Interviewer: Which surface of the target does this antibody Fv cover?

Designer: A mostly helical face of a carrier domain-containing protein from Actinocorallia, where charged side chains surround a small nonpolar patch. Nothing here is measured: the structures are computed, and each swap's effect is inferred from how a prediction rates the interface.

Interviewer: The target sequence is: MSSSESRSAARALIENSVDLAAVVDRLSDDDDLAFGGVDSGEIVRVGLRCEDVLGRPLTGDELAGLTSVRAVADLLEGAR

The starting design, numbered sequentially along each chain, is: VH: EVQLVQSGPELKKPGASVKVSCKASGYDFTRSEINWVRQAPGQGLEWMGWIFVEISKTTYADDFKGRFVFSLDTSVSTAYLQISSLKAEDTAVYYCEREHHRGNWGQGTLVTVSS VL: DIQVTQSPSSLSASVGDRVTITCITSTDVFNLVNWYQQKPGKVPKLLISGANTLRPGVPSRFSGSGSGTDFTLTISSLQPEDVATYYCLQAFRKPYTFGQGTKVEIK

Co-folded model of the target and the binder:
């Protein structure tokens, strides 16, 4: 999965985890998800979807690190 | 308006295969998830699995690992469910659903497997 | 897998009655429970998402409550058009799991 594919997949995954997908459209890759309007329950859902994509549980550090589109994209690349 | 339009009913013999289609419109299909749900006659709903369209990542519930295959044609915004080696117990209505919390369902596809 | 136990399996009530349907999950699913209505011969309809969020166009007599493991769908005043089977779904961890359904009928 390329970096461009990872960023696109990350945005799609976050959009699929939030009630209002338009929130994600307004976020830059580095914007804080919570500040941008993604609530804590939605972030939990993001983490669970990441687990499904990776086929494994996330570590506590990985869960705590789901703070931006870029952080999610980096996780989905599996090499970072 | 978001729509999921499924292919028509199928009548099949045991051992045959079937491919159910689910055509999406009114939203960005490539950035979505599709769930598949089964309902046997007179029975409840069963979650069969999921496909994350962006990267074609699939997850199947245990009872649906093997003969059930999810696939996509993103050029026509369509998800597919293929069932091989059909058995009588596969007789059911099969639904596609966009992300479980959004409330968009296909109309269902009845697959009847009969000798 | 997360087990979801729905009760009762069926009920019969009069028009105007308050109806309560419960779902209990085998593990904490936070608020990630949906409720669906399926009228005979029809496609399921999402009524409530996230345990308590009423979907657009759903009558206000429907409400949801609960978190963790215990969830309730309430119909405050049953109407003839509410004859249906109702399902809960835990949407916390895959595989997602439906309750077995509650068939609601009018006396």
């Amino acid at each position: 999965m390329s970096s461009s594919e990872s960023r696109s997949a990350a945005r799609a995954l976050i959009e699929n985890s939030v009630d209002l997908a338009a929130v994600v459209d307004r976020l830059s890759d580095d914007d804080d998800l919570a500040f941008g309007g993604v609530d804590s329950g939605e972030i939990v859902r993001v983490g669970l979807r990441c687990e499904d994509v990776l086929g494994r549980p996330l570590t506590g550090d990985e869960l705590a690190g789901l703070t931006s589109v870029r952080a999610v994209a980096d996780l989905l690349e599996g090499a970072r | 308006e978001v729509q999921l339009v499924q292919s028509g009913p199928e009548l099949k013999k045991p051992g045959a295969s079937v491919k159910v289609s689910c055509k999406a419109s009114g939203y960005d299909f490539t950035r979505s998830e599709i769930n598949w749900v089964r309902q046997a006659p007179g029975q409840g709903l069963e979650w069969m699995g999921w496909i994350f369209v962006e990267i074609s990542k699939t997850t199947y519930a245990d009872d649906f690992k093997g003969r059930f295959v999810f696939s996509l044609d993103t050029s026509v915004s369509t998800a597919y469910l293929q069932i091989s080696s059909l058995k009588a117990e596969d007789t059911a209505v099969y639904y596609c659903e966009r992300e479980h919390h959004r409330g968009n369902w296909g109309q269902g596809t009845l697959v009847t497997v009969s000798s | 897998d997360i087990q979801v136990t729905q009760s009762p399996s069926s009920l019969s009530a009069s028009v105007g009655d308050r109806v309560t349907i419960t779902c209990i999950t085998s593990t904490d699913v936070f608020n990630l429970v949906n409720w669906y209505q399926q009228k005979p011969g029809k496609v399921p309809k999402l009524l409530i998402s996230g345990a308590n969020t009423l979907r657009p166009g759903v009558p206000s007599r429907f409400s949801g409550s609960g978190s963790g493991t215990d969830f309730t769908l309430t119909i405050s005043s049953l109407q003839p058009e509410d004859v249906a089977t109702y399902y809960c779904l835990q949407a916390f961890r895959k595989p997602y799991t439906f309750g077995q359904g509650t068939k609601v009928e009018i006396k």

The first variant is heavy-chain F52L + light-chain F92Q. What do those phenylalanines touch?

Designer: Heavy-chain F52 lies against target A12, L13 and V53, and light-chain F92 against target L48. Predicted affinity decreases sharply, and no reliable pose emerges. Lost nonpolar contact is a plausible cause, though either swap could be responsible.

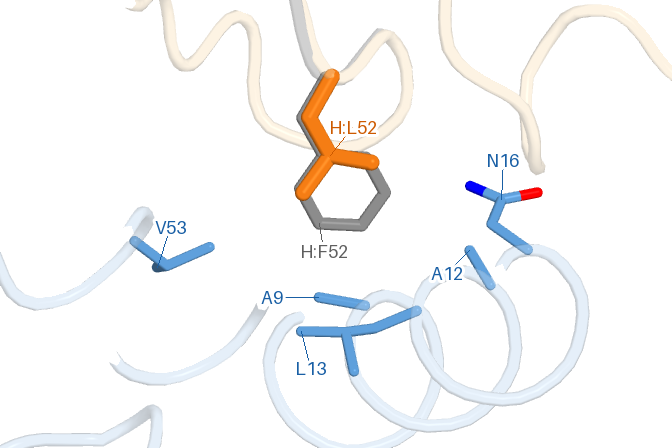
Heavy-chain F52L overlaid on the earlier pose near target A12, L13 and V53, with the old side chain gray, the new one orange and target residues blue. Here and below, any dashes link polar atoms that lie close in one sampled model; the text follows the consensus of the predictions, so the two can differ.

Interviewer: What about light-chain R93F?

Designer: The arginine rests on target L48 and forms a salt bridge with E51. Predicted binding is greatly reduced, leaving the pose uncertain. A ring could cover leucine but cannot replace that charge pairing.

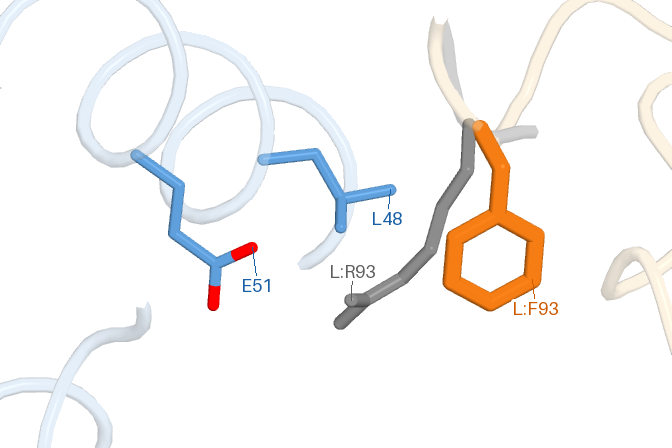
Light-chain R93F overlaid on the earlier pose near target L48 and E51.

Interviewer: And heavy-chain H101P?

Designer: The histidine hydrogen-bonds to the backbone of target V18. Predicted affinity increases, making this the running best. Proline only grazes the target, but heavy-chain E33 gains a hydrogen bond to target N16, and heavy-chain H100 a backbone bond to target R49. Proline may hold the loop in a favorable shape.

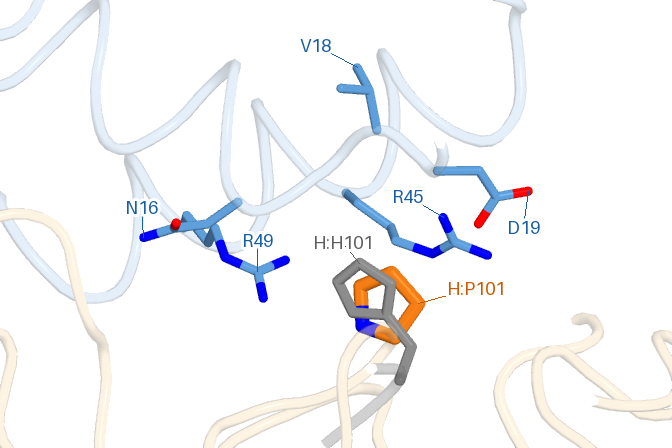
Heavy-chain H101P near target N16, V18, D19 and R45.

Interviewer: Next comes light-chain A91S + R93K.

Designer: A91 has no consistent contact, while R93 pairs with target E51. The variant is expected to be a much weaker binder, without a dependable pose. Lysine keeps the charge, so arginine's reach or shape may matter, but neither swap is isolated.

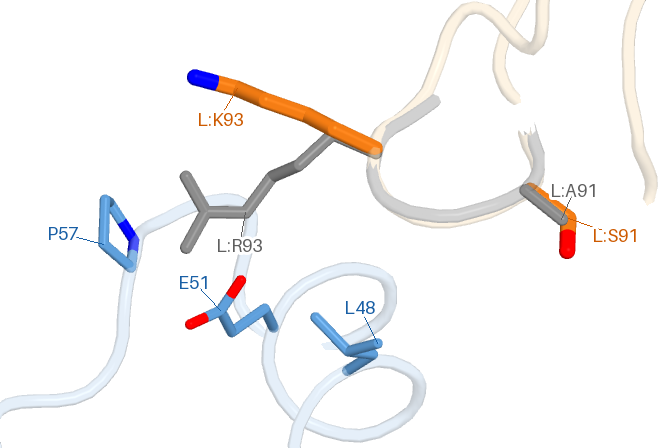
Light-chain A91S + R93K overlaid on the earlier pose near target L48 and E51.

Interviewer: How does heavy-chain R31Y + R102Y fare?

Designer: R31 touches target A12, pairs with E15 and bonds through its backbone to N16. R102 hydrogen-bonds to the backbone of target E15, V18 and D19. The pair is predicted to impair binding severely, and no credible pose remains. Tyrosines probably cannot reproduce that polar network.

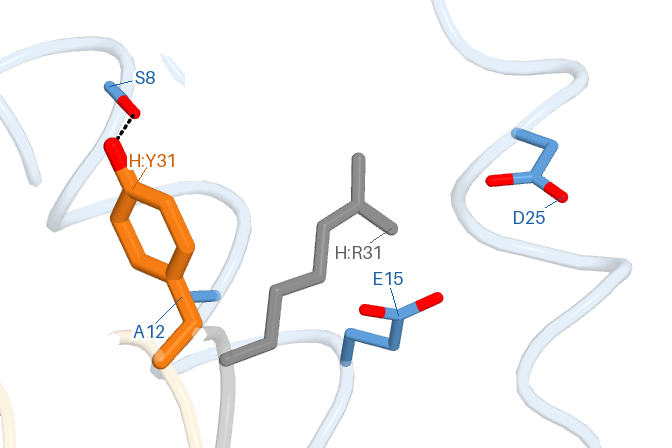
Heavy-chain R31Y near target S8, A12 and E15.

Interviewer: Take heavy-chain R102V + light-chain R55K.

Designer: R102 holds that same stretch of backbone, and R55 forms a salt bridge with target D19. Predicted binding is reduced. Lysine keeps the bridge while valine makes no lasting contact, which suggests the lost backbone bonds are the cost.

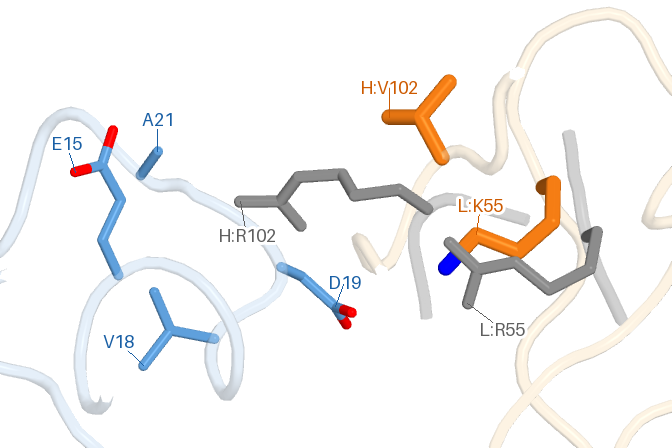
Heavy-chain R102V + light-chain R55K near target E15, V18 and D19.

Interviewer: Suppose the arginine moves over, with heavy-chain P101R + R102L.

Designer: P101 brushes target N16, V18, D19 and R45, beside R102's backbone bonds. This variant is predicted to bind more weakly. The new arginine bonds to the backbone of target E15, N16 and V18 and pairs with D19, but approaches the positive R45, while leucine makes no stable contact. Repulsion or the loss of proline may outweigh the gains.

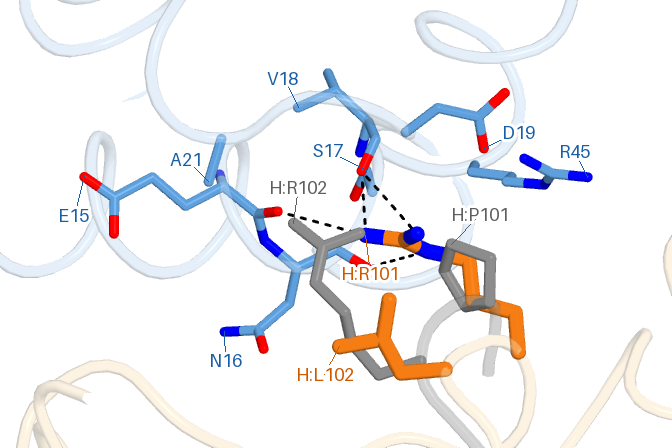
Heavy-chain P101R + R102L near target E15, N16, V18, D19 and R45.

Interviewer: What happens with heavy-chain E54L?

Designer: The glutamate hydrogen-bonds to target S8 and lies against S8 and A9. Predicted binding is improved, and the swap joins the running best. Leucine covers both residues without the bond, probably sparing the cost of partly burying a charge.

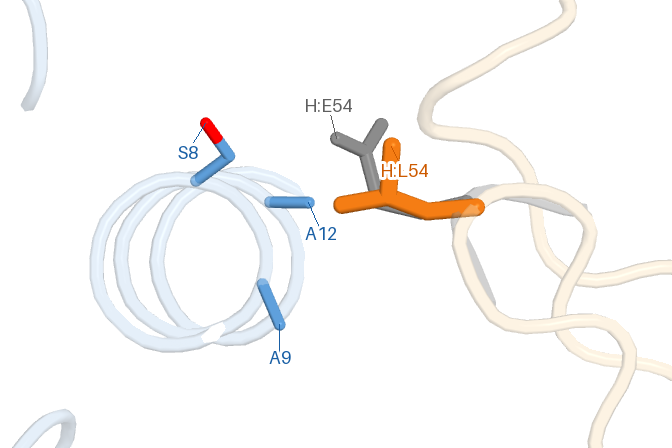
Heavy-chain E54L near target S8, A9 and A12.

Interviewer: And light-chain K94S?

Designer: The lysine touches target D52 and forms a salt bridge with it. Predicted affinity decreases steeply. Serine hydrogen-bonds to D52, but the pose shifts, and heavy-chain E33 and H100 lose contacts with target R49. In this design, the bridge may steady the pose.

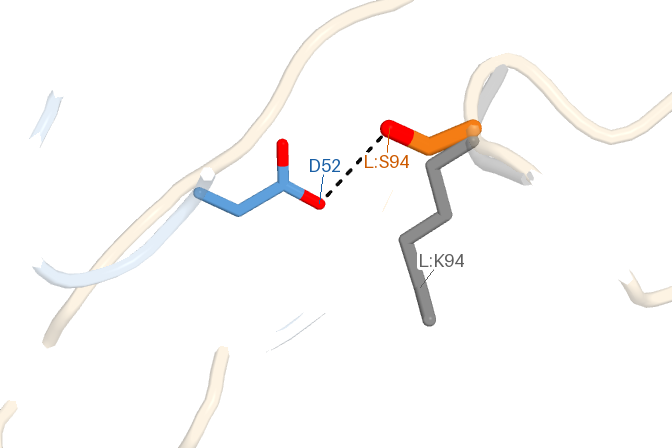
Light-chain K94S near target D52, with the old binder overlaid on the new pose.

Interviewer: What does heavy-chain S32R do?

Designer: The serine only skims target N16. The variant is expected to be a weaker binder. Arginine adds little direct contact, and hydrogen bonds from heavy-chain E33, H100 and R102 are lost while other contacts form. Its bulk may disturb its neighbors.

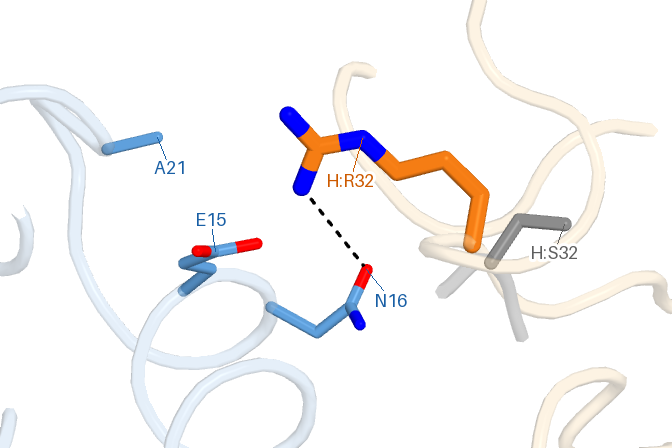
Heavy-chain S32R near target E15, N16 and A21.

Interviewer: How about heavy-chain F52Y?

Designer: The phenylalanine nestles among target A9, A12, L13 and V53. Adding a hydroxyl is predicted to impair binding greatly. Tyrosine retains only V53, suggesting that this nonpolar patch accommodates the polar tip poorly.

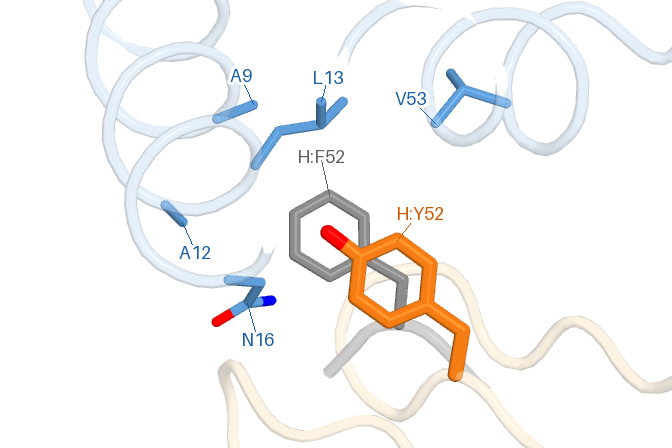
Heavy-chain F52Y near target A9, A12, L13 and V53.

Interviewer: And light-chain K94M?

Designer: The starting point is again the salt bridge to target D52. This variant is predicted to bind far more weakly. Methionine still touches D52 but offers it no polar partner, and heavy-chain contacts with target R49 are lost again. Length alone seems insufficient.

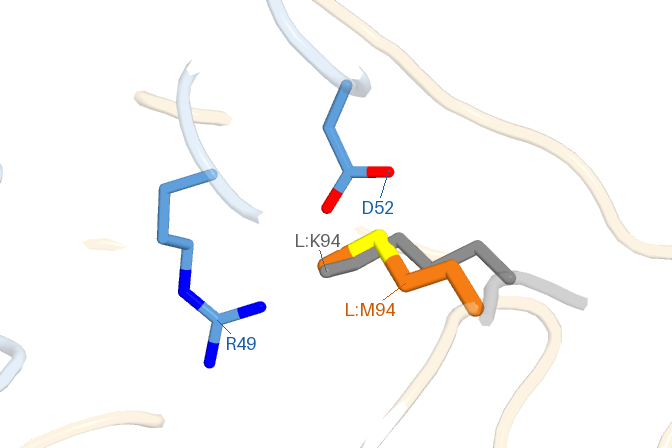
Light-chain K94M near target R49 and D52.

Interviewer: Consider heavy-chain I55L + light-chain A91S.

Designer: I55 touches target M1 and V53, while A91 has no regular partner. Predicted affinity increases, and both swaps enter the running best. Leucine additionally reaches target E5 and A9, and serine grazes L48. Broader packing may help, though the credit cannot be divided. Serine's tolerance here also points toward light-chain R93K in the earlier pairing.

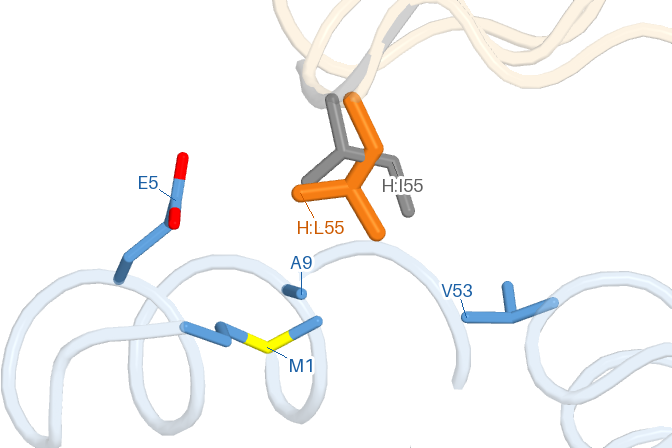
Heavy-chain I55L near target M1, E5, A9 and V53.

Interviewer: What about light-chain R55K + K94S?

Designer: R55 forms a salt bridge with target D19, and K94 with D52. The pair is predicted to improve binding and becomes the running best. K55 has no persistent contact, and S94 hydrogen-bonds to D52. Heavy-chain W50, E99 and P101 gain packing on target R49, N16 and V18, respectively. The contacts don't clearly explain why serine now fares differently; its partner swap or the two just adopted may matter.

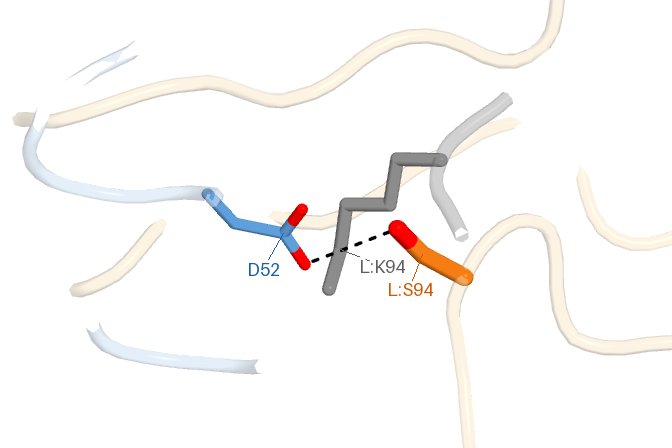
Light-chain K94S near target D52.

Interviewer: Then heavy-chain S32T + light-chain G50Y?

Designer: S32 lightly touches target N16, and G50 target D19. Predicted binding is sharply reduced. Threonine adds little, while tyrosine contacts target V18, D19 and E42 and hydrogen-bonds to R45 and the S17 backbone. Light-chain F30 and L32 lose packing on target V44 and G41, so the ring may wedge the surfaces apart, though it isn't tested alone.

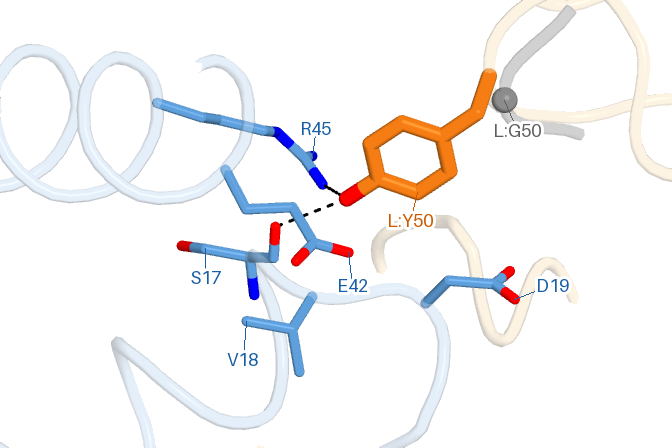
Light-chain G50Y near target S17, V18, D19, E42 and R45.

Interviewer: How does heavy-chain R31K compare?

Designer: The arginine lies on target A12, pairs with E15 and bonds through its backbone to N16. Predicted affinity decreases greatly. Lysine keeps only the backbone bond, so arginine's longer reach and flat, charged tip seem important.

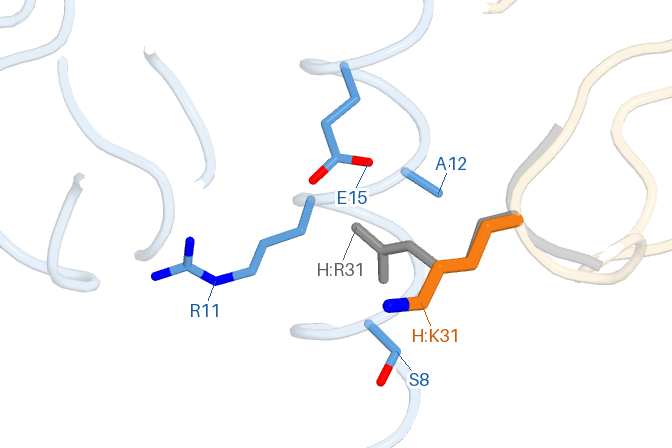
Heavy-chain R31K near target R11, A12 and E15.

Interviewer: And light-chain S91N?

Designer: The serine now hydrogen-bonds to target R45 through both backbone and side chain. The variant is predicted to bind more weakly. Asparagine touches R45 and keeps the backbone bond but loses the other, perhaps because its larger amide is poorly placed.

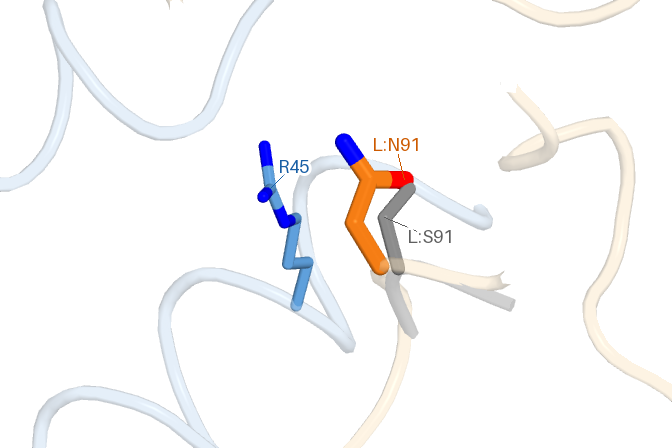
Light-chain S91N near target R45.

Interviewer: What about heavy-chain L54F + light-chain S94K?

Designer: L54 covers target S8 and A9, and S94 hydrogen-bonds to D52. Predicted binding is reduced. Phenylalanine also reaches target E5, and lysine restores the salt bridge, but heavy-chain W50, F52 and E99 lose packing. Either larger side chain could be displacing them.

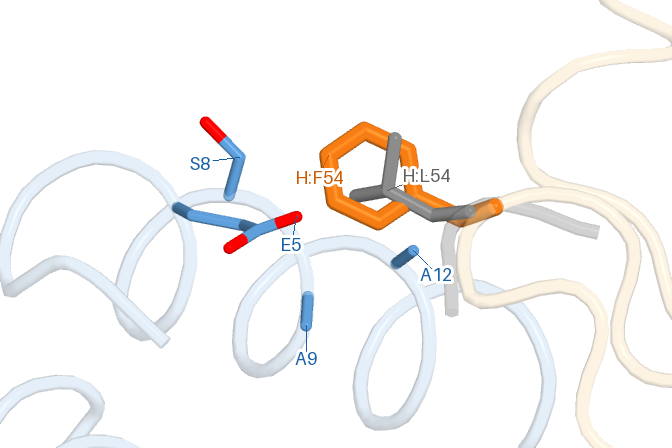
Heavy-chain L54F near target E5, S8, A9 and A12.

Interviewer: Which design comes out best overall?

Designer: The one carrying heavy-chain E54L + I55L + H101P and light-chain R55K + A91S + K94S. It is expected to be a much stronger binder than the start, with a confidently modelled interface.

Its sequence is: VH: EVQLVQSGPELKKPGASVKVSCKASGYDFTRSEINWVRQAPGQGLEWMGWIFVLLSKTTYADDFKGRFVFSLDTSVSTAYLQISSLKAEDTAVYYCEREHPRGNWGQGTLVTVSS VL: DIQVTQSPSSLSASVGDRVTITCITSTDVFNLVNWYQQKPGKVPKLLISGANTLKPGVPSRFSGSGSGTDFTLTISSLQPEDVATYYCLQSFRSPYTFGQGTKVEIK

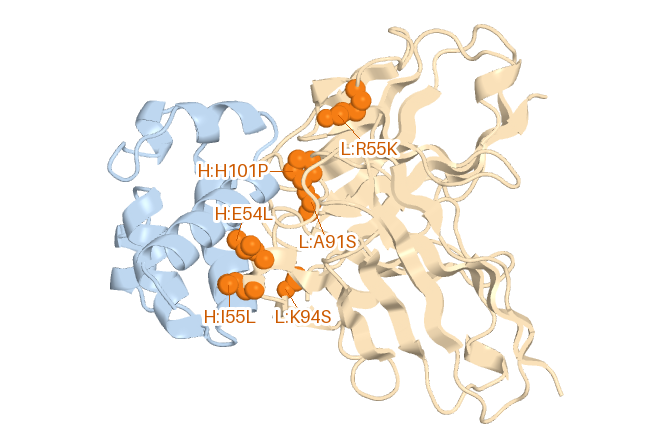
The final complex, with the target pale blue, the binder pale orange and changed side chains as orange spheres.

Interviewer: So what does this target want from a binder?

Designer: The predictions favor nonpolar cover around target A9, A12 and L13, from heavy-chain F52 with leucines at 54 and 55. They favor arginine at heavy-chain 31 for target E15, at heavy-chain 102 for the backbone from E15 to D19, and at light-chain 93 for target E51. Proline suits heavy-chain 101, and serine at light-chain 91 suits target R45. Target D52 prefers a polar partner at light-chain 94, lysine or serine depending on the surrounding swaps. Heavy-chain E33 pairs with target R49, and light-chain F92 covers L48, though neither is changed alone.

The predictions disfavor a hydroxyl on the ring at heavy-chain 52, lysine as a stand-in for heavy-chain R31, and bulk at heavy-chain 32 or possibly light-chain 50, where a larger side chain can cost existing contacts.